Student: The target is a MarR family winged helix-turn-helix transcriptional regulator from Cypionkella sp.

Target sequence: MSVSKWQGYSAEVSKRLQSGGYSADSATALLNFDAEMFRLMRSIVKGELPAQLMTEMGQGLEFAQFQALTAIMRLQGGIGGRDPQEATVGMVATELNVDPSRASRIVSDLIGAGLVRRDVSQSDGRKSILNLTHSATALLLAFRDLKWAKTMQVFADWTEAEILSFSQLFLRYNDGMRAAYPSRE

Starting minibinder: DDPDALTDEQMQAVMDFIAAMYKNGDSGLTPEMFQFIKNAWDAYKNGEDSGLSDYELEYLILWTFFRILLQ

This is the structural model for those sequences.
Amino acid sequence: MSVSKWQGYSAEVSKRLQSGGYSADSATALLNFDAEMFRLMRSIVKGELPAQLMTEMGQGLEFAQFQALTAIMRLQGGIGGRDPQEATVGMVATELNVDPSRASRIVSDLIGAGLVRRDVSQSDGRKSILNLTHSATALLLAFRDLKWAKTMQVFADWTEAEILSFSQLFLRYNDGMRAAYPSRE
Amino acid sequence: DDPDALTDEQMQAVMDFIAAMYKNGDSGLTPEMFQFIKNAWDAYKNGEDSGLSDYELEYLILWTFFRILLQ
Repeated sequence: MSVSKWQGYSAEVSKRLQSGGYSADSATALLNFDAEMFRLMRSIVKGELPAQLMTEMGQGLEFAQFQALTAIMRLQGGIGGRDPQEATVGMVATELNVDPSRASRIVSDLIGAGLVRRDVSQSDGRKSILNLTHSATALLLAFRDLKWAKTMQVFADWTEAEILSFSQLFLRYNDGMRAAYPSRE
Repeated sequence: DDPDALTDEQMQAVMDFIAAMYKNGDSGLTPEMFQFIKNAWDAYKNGEDSGLSDYELEYLILWTFFRILLQ
């Protein structure tokens, strides 16, 4: 854990940054960025953006239900260079990192909502598998389209140079984060 | 008293994710870092002194969560 996280006070952190060679303006900018990132992280964990999009589409899905739909879609579509697979409740539990009983409850709710159906595997008649209904696929595509419409609103008054610079700087920031917090075993 | 703070249930969900990624070797956390975070969260849940304010504990857990997601 970095020393800057434990100091907790913006004035003290600013002094440490300036001692490390940052200007007062750069120290202020980094502190403002840190505060905005924290607000964004809270919003993401709360699921506020997906929930707002669901409301705009007239859907009452909880975030976990939405995550389960996308997990089934990824398993069936072979996303990430994997071959398409028959999705099971166990695979959904793994994808969501929840225990099997919780995954089963989420899937049951989706079946009741007409978004998932339970089928028998063609390759193994003892195996129960999950398929997205046409309604679920249409919902996921509508969600994607609405999300990108919102993204275009966010950037509507940005110049091309600003978009390109932000994208490059954000990637550079993420690379720096991975370097500063390396994965080690 | 922060109306935007995550609930204990939301924080537990984030901690469950962190623990799973650590168990799988996918978290990038040292055993010391993980144990510190887990001990602080467990103390908070038990009404004990975590060594951190509620804000600091939430910040630590959320920062760890998003660092893992960025990998």

Tutor: The structures here are all computed, and each verdict on binding rests on a predicted interface, not a measurement.

Student: What does F17→S + L60→F do to the binder?

Tutor: The predicted effect is positive, making this the best design so far. Position 17, in helix 1, only grazes target N97 with either side chain, and position 60, in helix 3, has no lasting target contact. Elsewhere, binder M21, Y55 and L70 gain packing against target N97, W6 and N174 respectively, while F65 loses it against target V45. The benefit may be indirect, and neither replacement can be credited alone.

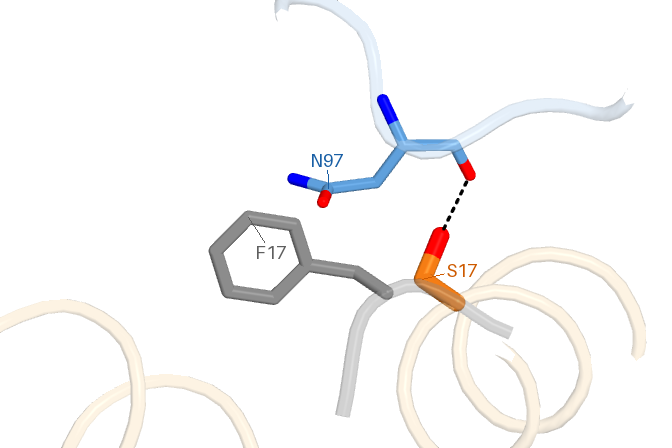
F17→S near target N97, with the old side chain gray, the new one orange and target residues blue. Throughout, dashed lines are the polar contacts of just the one model drawn; the text counts only contacts that most of the models share.

Student: And A20→R + L70→R on top of that?

Tutor: The pair is predicted to be tolerated, with no real gain, so it is not kept. Unlike alanine, R20 reaches the target's N97, V98 and D99 loop and hydrogen-bonds to the N97 backbone. At the end of helix 3, however, L70 lies against target N174, M177 and R178, whereas R70 only brushes M177. A gain and a loss may cancel.

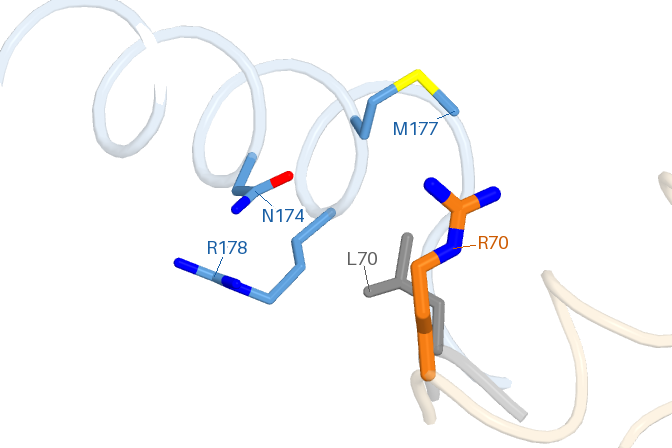
L70→R beside target N174, M177 and R178.

Student: How about S17→F + W63→M?

Tutor: That is less likely to bind, by the model, and is dropped. In helix 3, W63 covers target M41, M177 and Y181, but the smaller methionine misses M41. F17 makes no lasting contact, and nearby M21 loses target N97. Either replacement could be responsible.

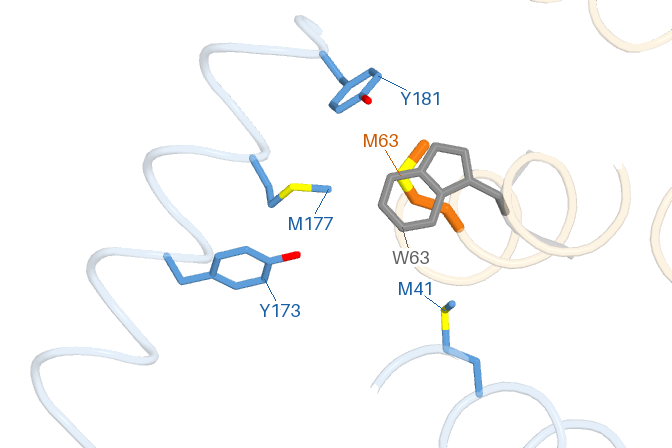
W63→M among target M41, Y173, M177 and Y181.

Student: What happens with A20→R + W63→F?

Tutor: This variant is predicted to be advantageous and becomes the best design so far. R20 lies along target N97 and V98 and bonds to the N97 backbone. F63 retains target M177 and Y181. Like methionine it gives up M41, so that contact seems dispensable. The arginine's reach and a ring suited to this hydrophobic patch could both contribute.

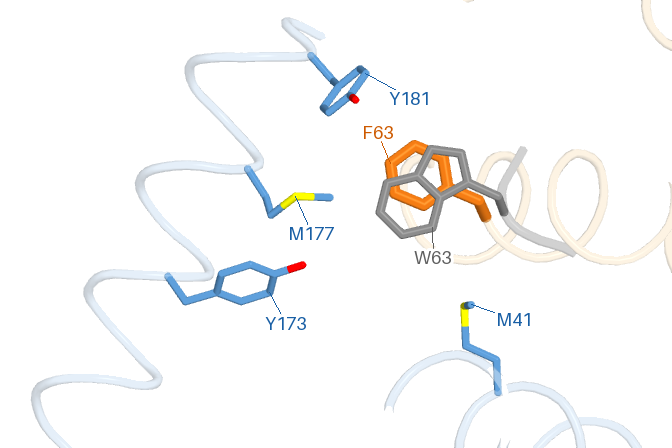
W63→F among target M41, Y173, M177 and Y181.

Student: What about Y55→E + L70→E?

Tutor: The predicted effect is neutral, and neither is adopted. E55, in helix 3, keeps the tyrosine's contacts with target M1, W6 and F38 and adds a salt bridge to R42. E70 loses the leucine's packing and backbone hydrogen bond, merely grazing target R178. The new charge pair might offset that loss.

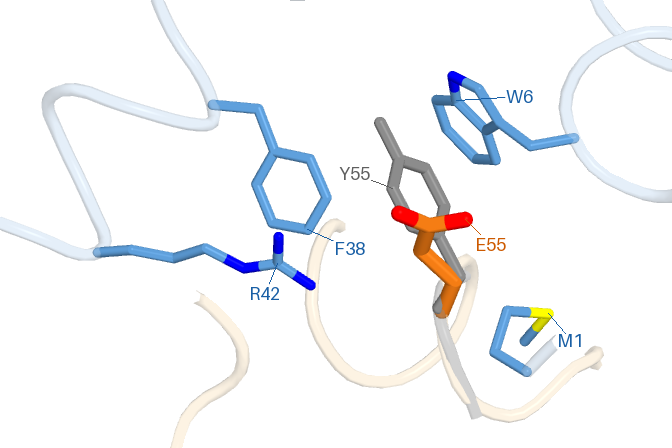
Y55→E with target M1, W6, F38 and R42.

Student: What does A5→M + Y59→F do?

Tutor: It is predicted to be severely damaging and is discarded. Position 5, in the opening loop, stays marginal to the interface. In helix 3, Y59 hydrogen-bonds to target D34 and rests against D34 and F38; phenylalanine lacks the hydroxyl and keeps only F38. Binder L70 also loses its packing. I suspect the missing hydrogen bond, although M5 may share the blame.

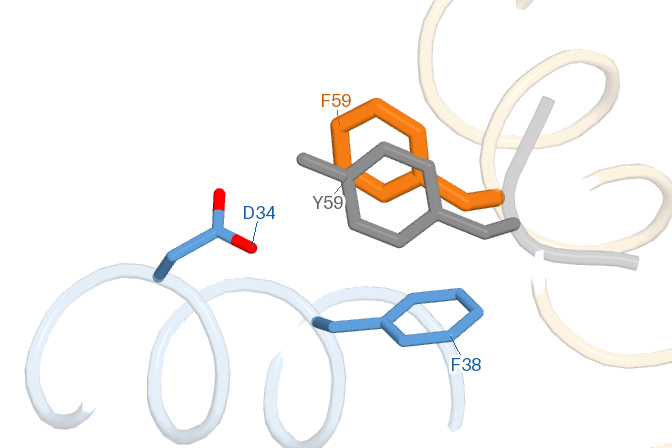
Y59→F beside target D34 and F38.

Student: And P3→I + D4→Q in the opening loop?

Tutor: The predicted effect is negative, so both are left out. I3 settles against target R39 and R42, which the proline does not. But Q4 loses the aspartate's salt bridge to target R39 and its backbone hydrogen bond to K46, and binder D2 loses its salt bridge to R42. This basic surface seems to favor acidic partners over extra packing.

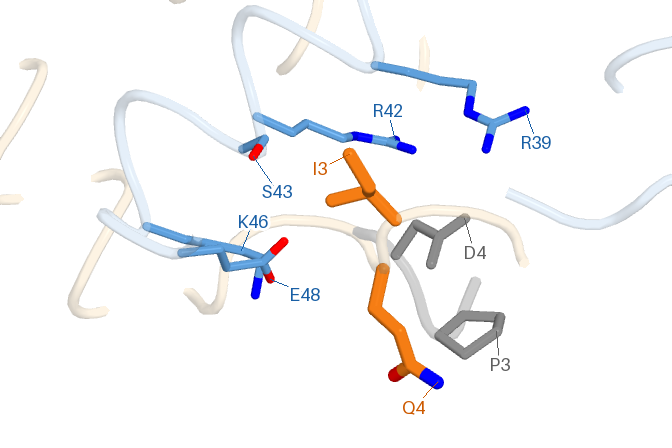
P3→I + D4→Q near target R39, R42, S43, K46 and E48, with the old binder laid onto the new pose.

Student: How does Y55→D + F63→Y fare?

Tutor: By the model, it is about as likely to bind, and the best design so far stands. The short D55 keeps target M1 but loses W6 and F38. Y63 preserves the packing against target M177 and Y181 and adds a hydrogen bond to Y181. Either both changes matter little or they balance.

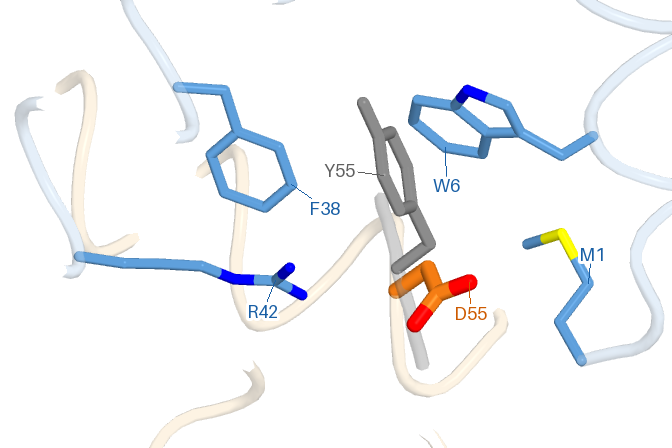
Y55→D with target M1, W6, F38 and R42.

Student: What about F66→Y + R67→H in helix 3?

Tutor: The predicted effect is strongly negative, and the variant is rejected. F66 sits against the target's hydrophobic M41, I44 and V45. Y66 shifts to M37 and M41 and hydrogen-bonds to N174. H67 retains the arginine's packing and hydrogen bond with target Y181. That points toward the tyrosine, whose hydroxyl may draw the ring away from I44 and V45, though it is not isolated.

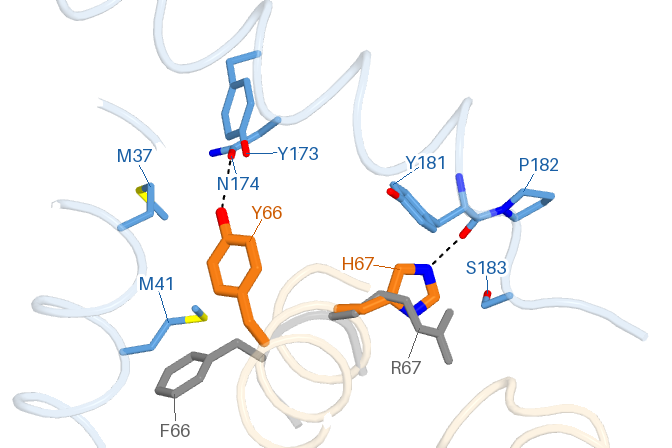
F66→Y + R67→H among target M37, M41, Y173, N174, Y181, P182 and S183.

Student: And A5→W + L6→Q?

Tutor: This pair is far less likely to bind, by the model, and is not retained. W5 gains a backbone hydrogen bond to target K46. Q6 keeps the leucine's contacts with target V45 and K46 and bonds to the R42 backbone. The contacts do not explain the drop; perhaps a polar amide suits V45 poorly, or tryptophan strains the loop.

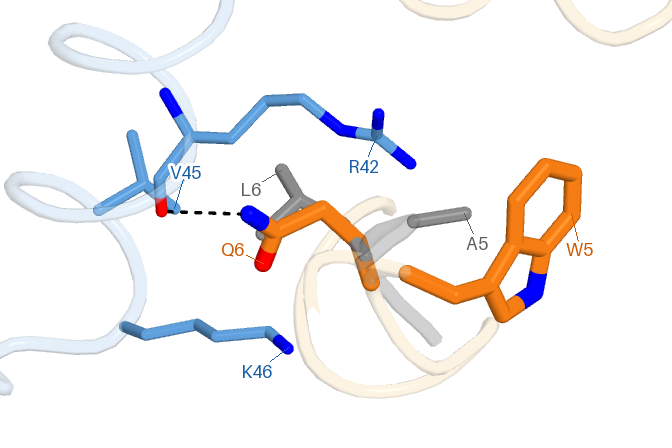
A5→W + L6→Q beside target R42, V45 and K46.

Student: What comes of M21→F + Y55→M?

Tutor: The model makes it more likely to bind, so it is now the best design so far. F21, in helix 1, meets target N97 as the methionine does, and M55 keeps target M1, W6 and F38. Binder Y59 gains target M41. Contacts change so little that a snugger fit is only a guess, and the credit belongs to the pair.

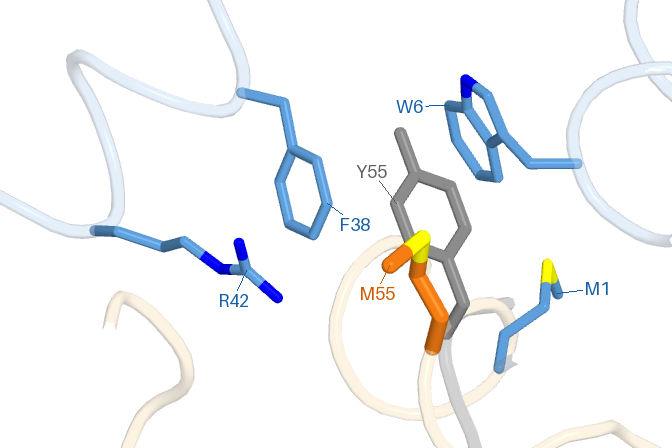
Y55→M with target M1, W6, F38 and R42.

Student: How about F65→Y + L70→R?

Tutor: These are predicted to be tolerated without benefit and are not carried forward. Y65, in helix 3, lies more fully against target V45. R70 keeps target M177 but gives up N174 and R178. Position 70 again takes a charge with no net penalty, so the leucine's contacts may not be essential.

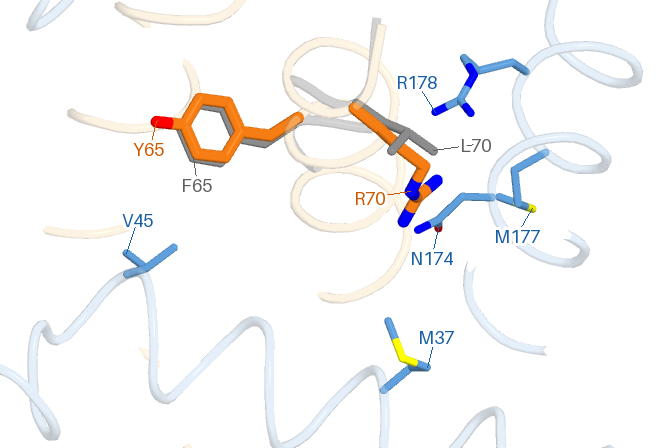
F65→Y + L70→R with target M37, V45, N174, M177 and R178.

Student: And M33→E + F60→L?

Tutor: The prediction is essentially unchanged, so we stay with the best design so far. Neither position 33, in helix 2, nor position 60 holds a target contact before or after. Restoring L60 at no apparent cost hints that S17 matters more in the first variant, although E33 clouds the comparison.

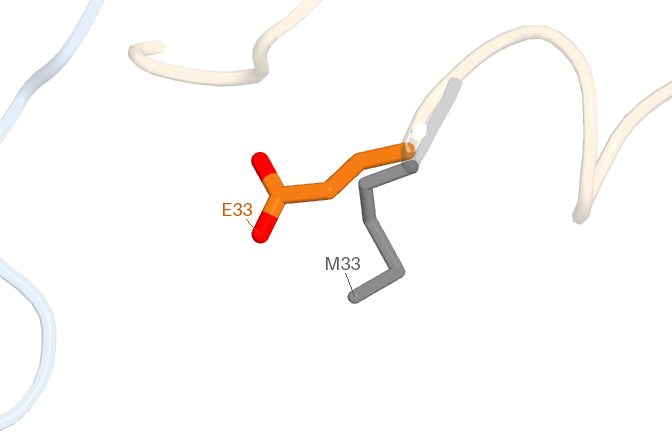
M33→E, with no target residue close enough to be drawn.

Student: What does A5→S + R20→A do?

Tutor: It is predicted to be damaging and is set aside. S5 remains at the fringe of target R42 and K46. Alanine cannot span target N97, V98 and D99 as R20 does, and binder S17 and F21 also lose hold of N97. The arginine probably helps seat helix 1 against this loop.

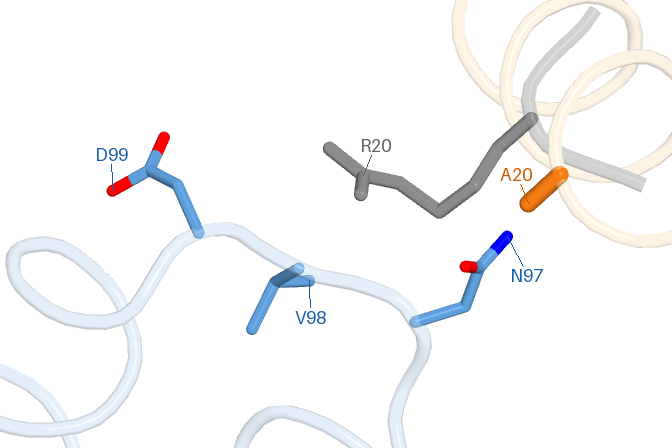
R20→A beside target N97, V98 and D99.

Student: What about Y59→V + F66→Y?

Tutor: Binding is much less likely, by the model, so neither stays. V59 retains target F38 but loses M41 and the hydrogen bond to D34. Y66 again leaves target I44 and V45, contacting M37, M41 and M177 and bonding to N174. Both positions figure in earlier large drops, and their shares here cannot be separated.

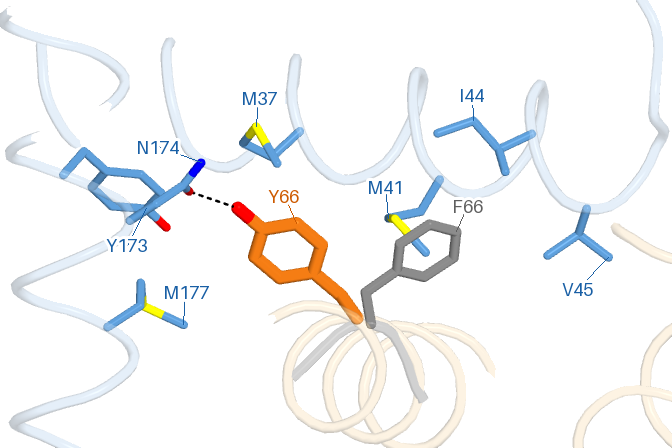
F66→Y among target M37, M41, I44, V45, Y173, N174 and M177.

Student: And S17→F + R20→K?

Tutor: Here the predicted effect is negative, and the pair is dropped. F17 loses the backbone hydrogen bond that S17 makes with target N97, while K20 keeps N97 but not V98 or D99. Binder F21 loses N97 too, and F66 shifts off target I44. A bulky residue at 17 may unsettle helix 1, or lysine may cover the loop less well.

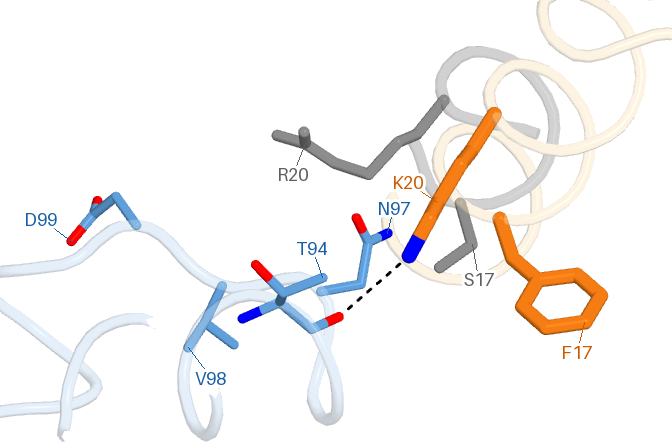
S17→F + R20→K near target T94, N97, V98 and D99.

Student: How does E58→Y + R67→I fare?

Tutor: It is predicted to be very damaging and is discarded. Beforehand, E58 in helix 3 lies against target F38 and forms a salt bridge with R42, while R67 rests on target Y181. The variant cannot be placed reliably on the target, so its contacts are unknown. Losing the salt bridge is one plausible cause.

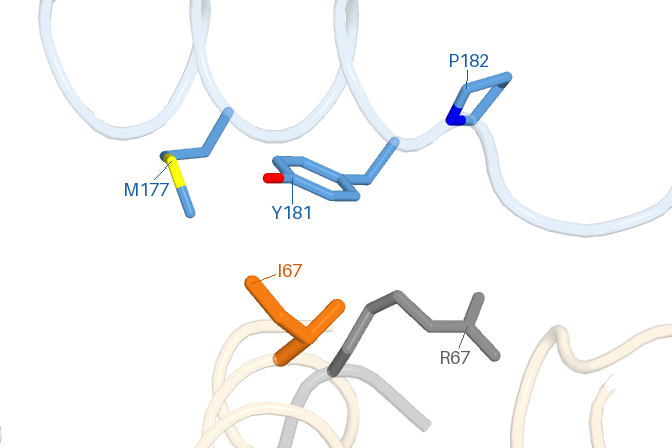
R67→I with target M177, Y181 and P182.

Student: What about R20→K + Y59→F?

Tutor: By the model, this is less likely to bind, and it is not kept. K20 contacts target N97 and V98 and forms a salt bridge with D99. F59 keeps target F38 and M41 but loses D34. Since lysine still engages the loop, the missing hydroxyl is the likelier cause. The drop is milder than with A5→M + Y59→F, so the partner replacement or surrounding design seems to matter too.

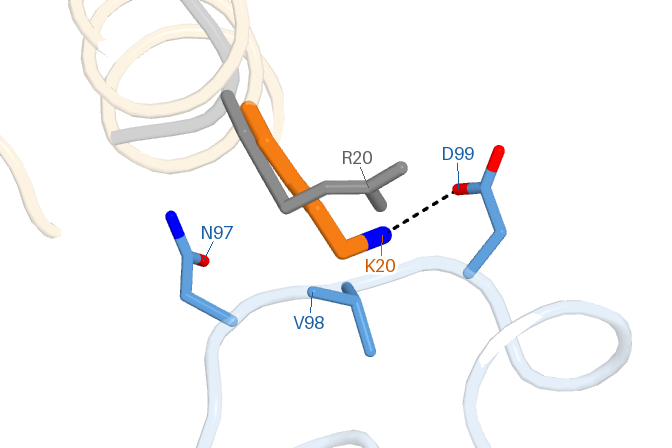
R20→K beside target N97, V98 and D99.

Student: Which design is best overall?

Tutor: The one carrying F17→S + A20→R + M21→F + Y55→M + L60→F + W63→F. It has a confidently predicted interface and is far more likely to bind than the start, by the model.

Final sequence: DDPDALTDEQMQAVMDSIARFYKNGDSGLTPEMFQFIKNAWDAYKNGEDSGLSDMELEYFILFTFFRILLQ

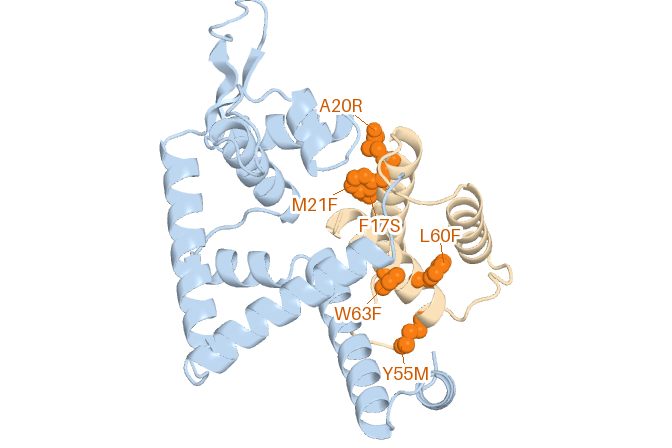
The final complex, with the target pale blue, the binder pale orange and side chains that differ from the start as orange spheres.

Student: So what does this target want from a binder?

Tutor: The predictions favor a largely hydrophobic face on helix 3, with polar anchors. That means Y59 bonding to target D34, an acidic E58 against R42, L62 against F38 and M41, a ring at 63 against M177 and Y181, and F66 against M41, I44 and V45. Binder R67 rests on target Y181. Positions 55 and 70 appear more forgiving, with methionine and leucine in the best design.

On helix 1, they favor a small S17, a long R20 and F21 at the target's N97 loop. In the binder's opening loop, they favor acidic D2 and D4 near the target's basic residues, with L6 against V45.

With the caution that replacements come in pairs, the predictions argue against removing the hydroxyl at 59, adding one at 66, shortening R20, restoring F17, putting bulk at 5 or a polar residue at 6, and giving up the acids that face the target's arginines.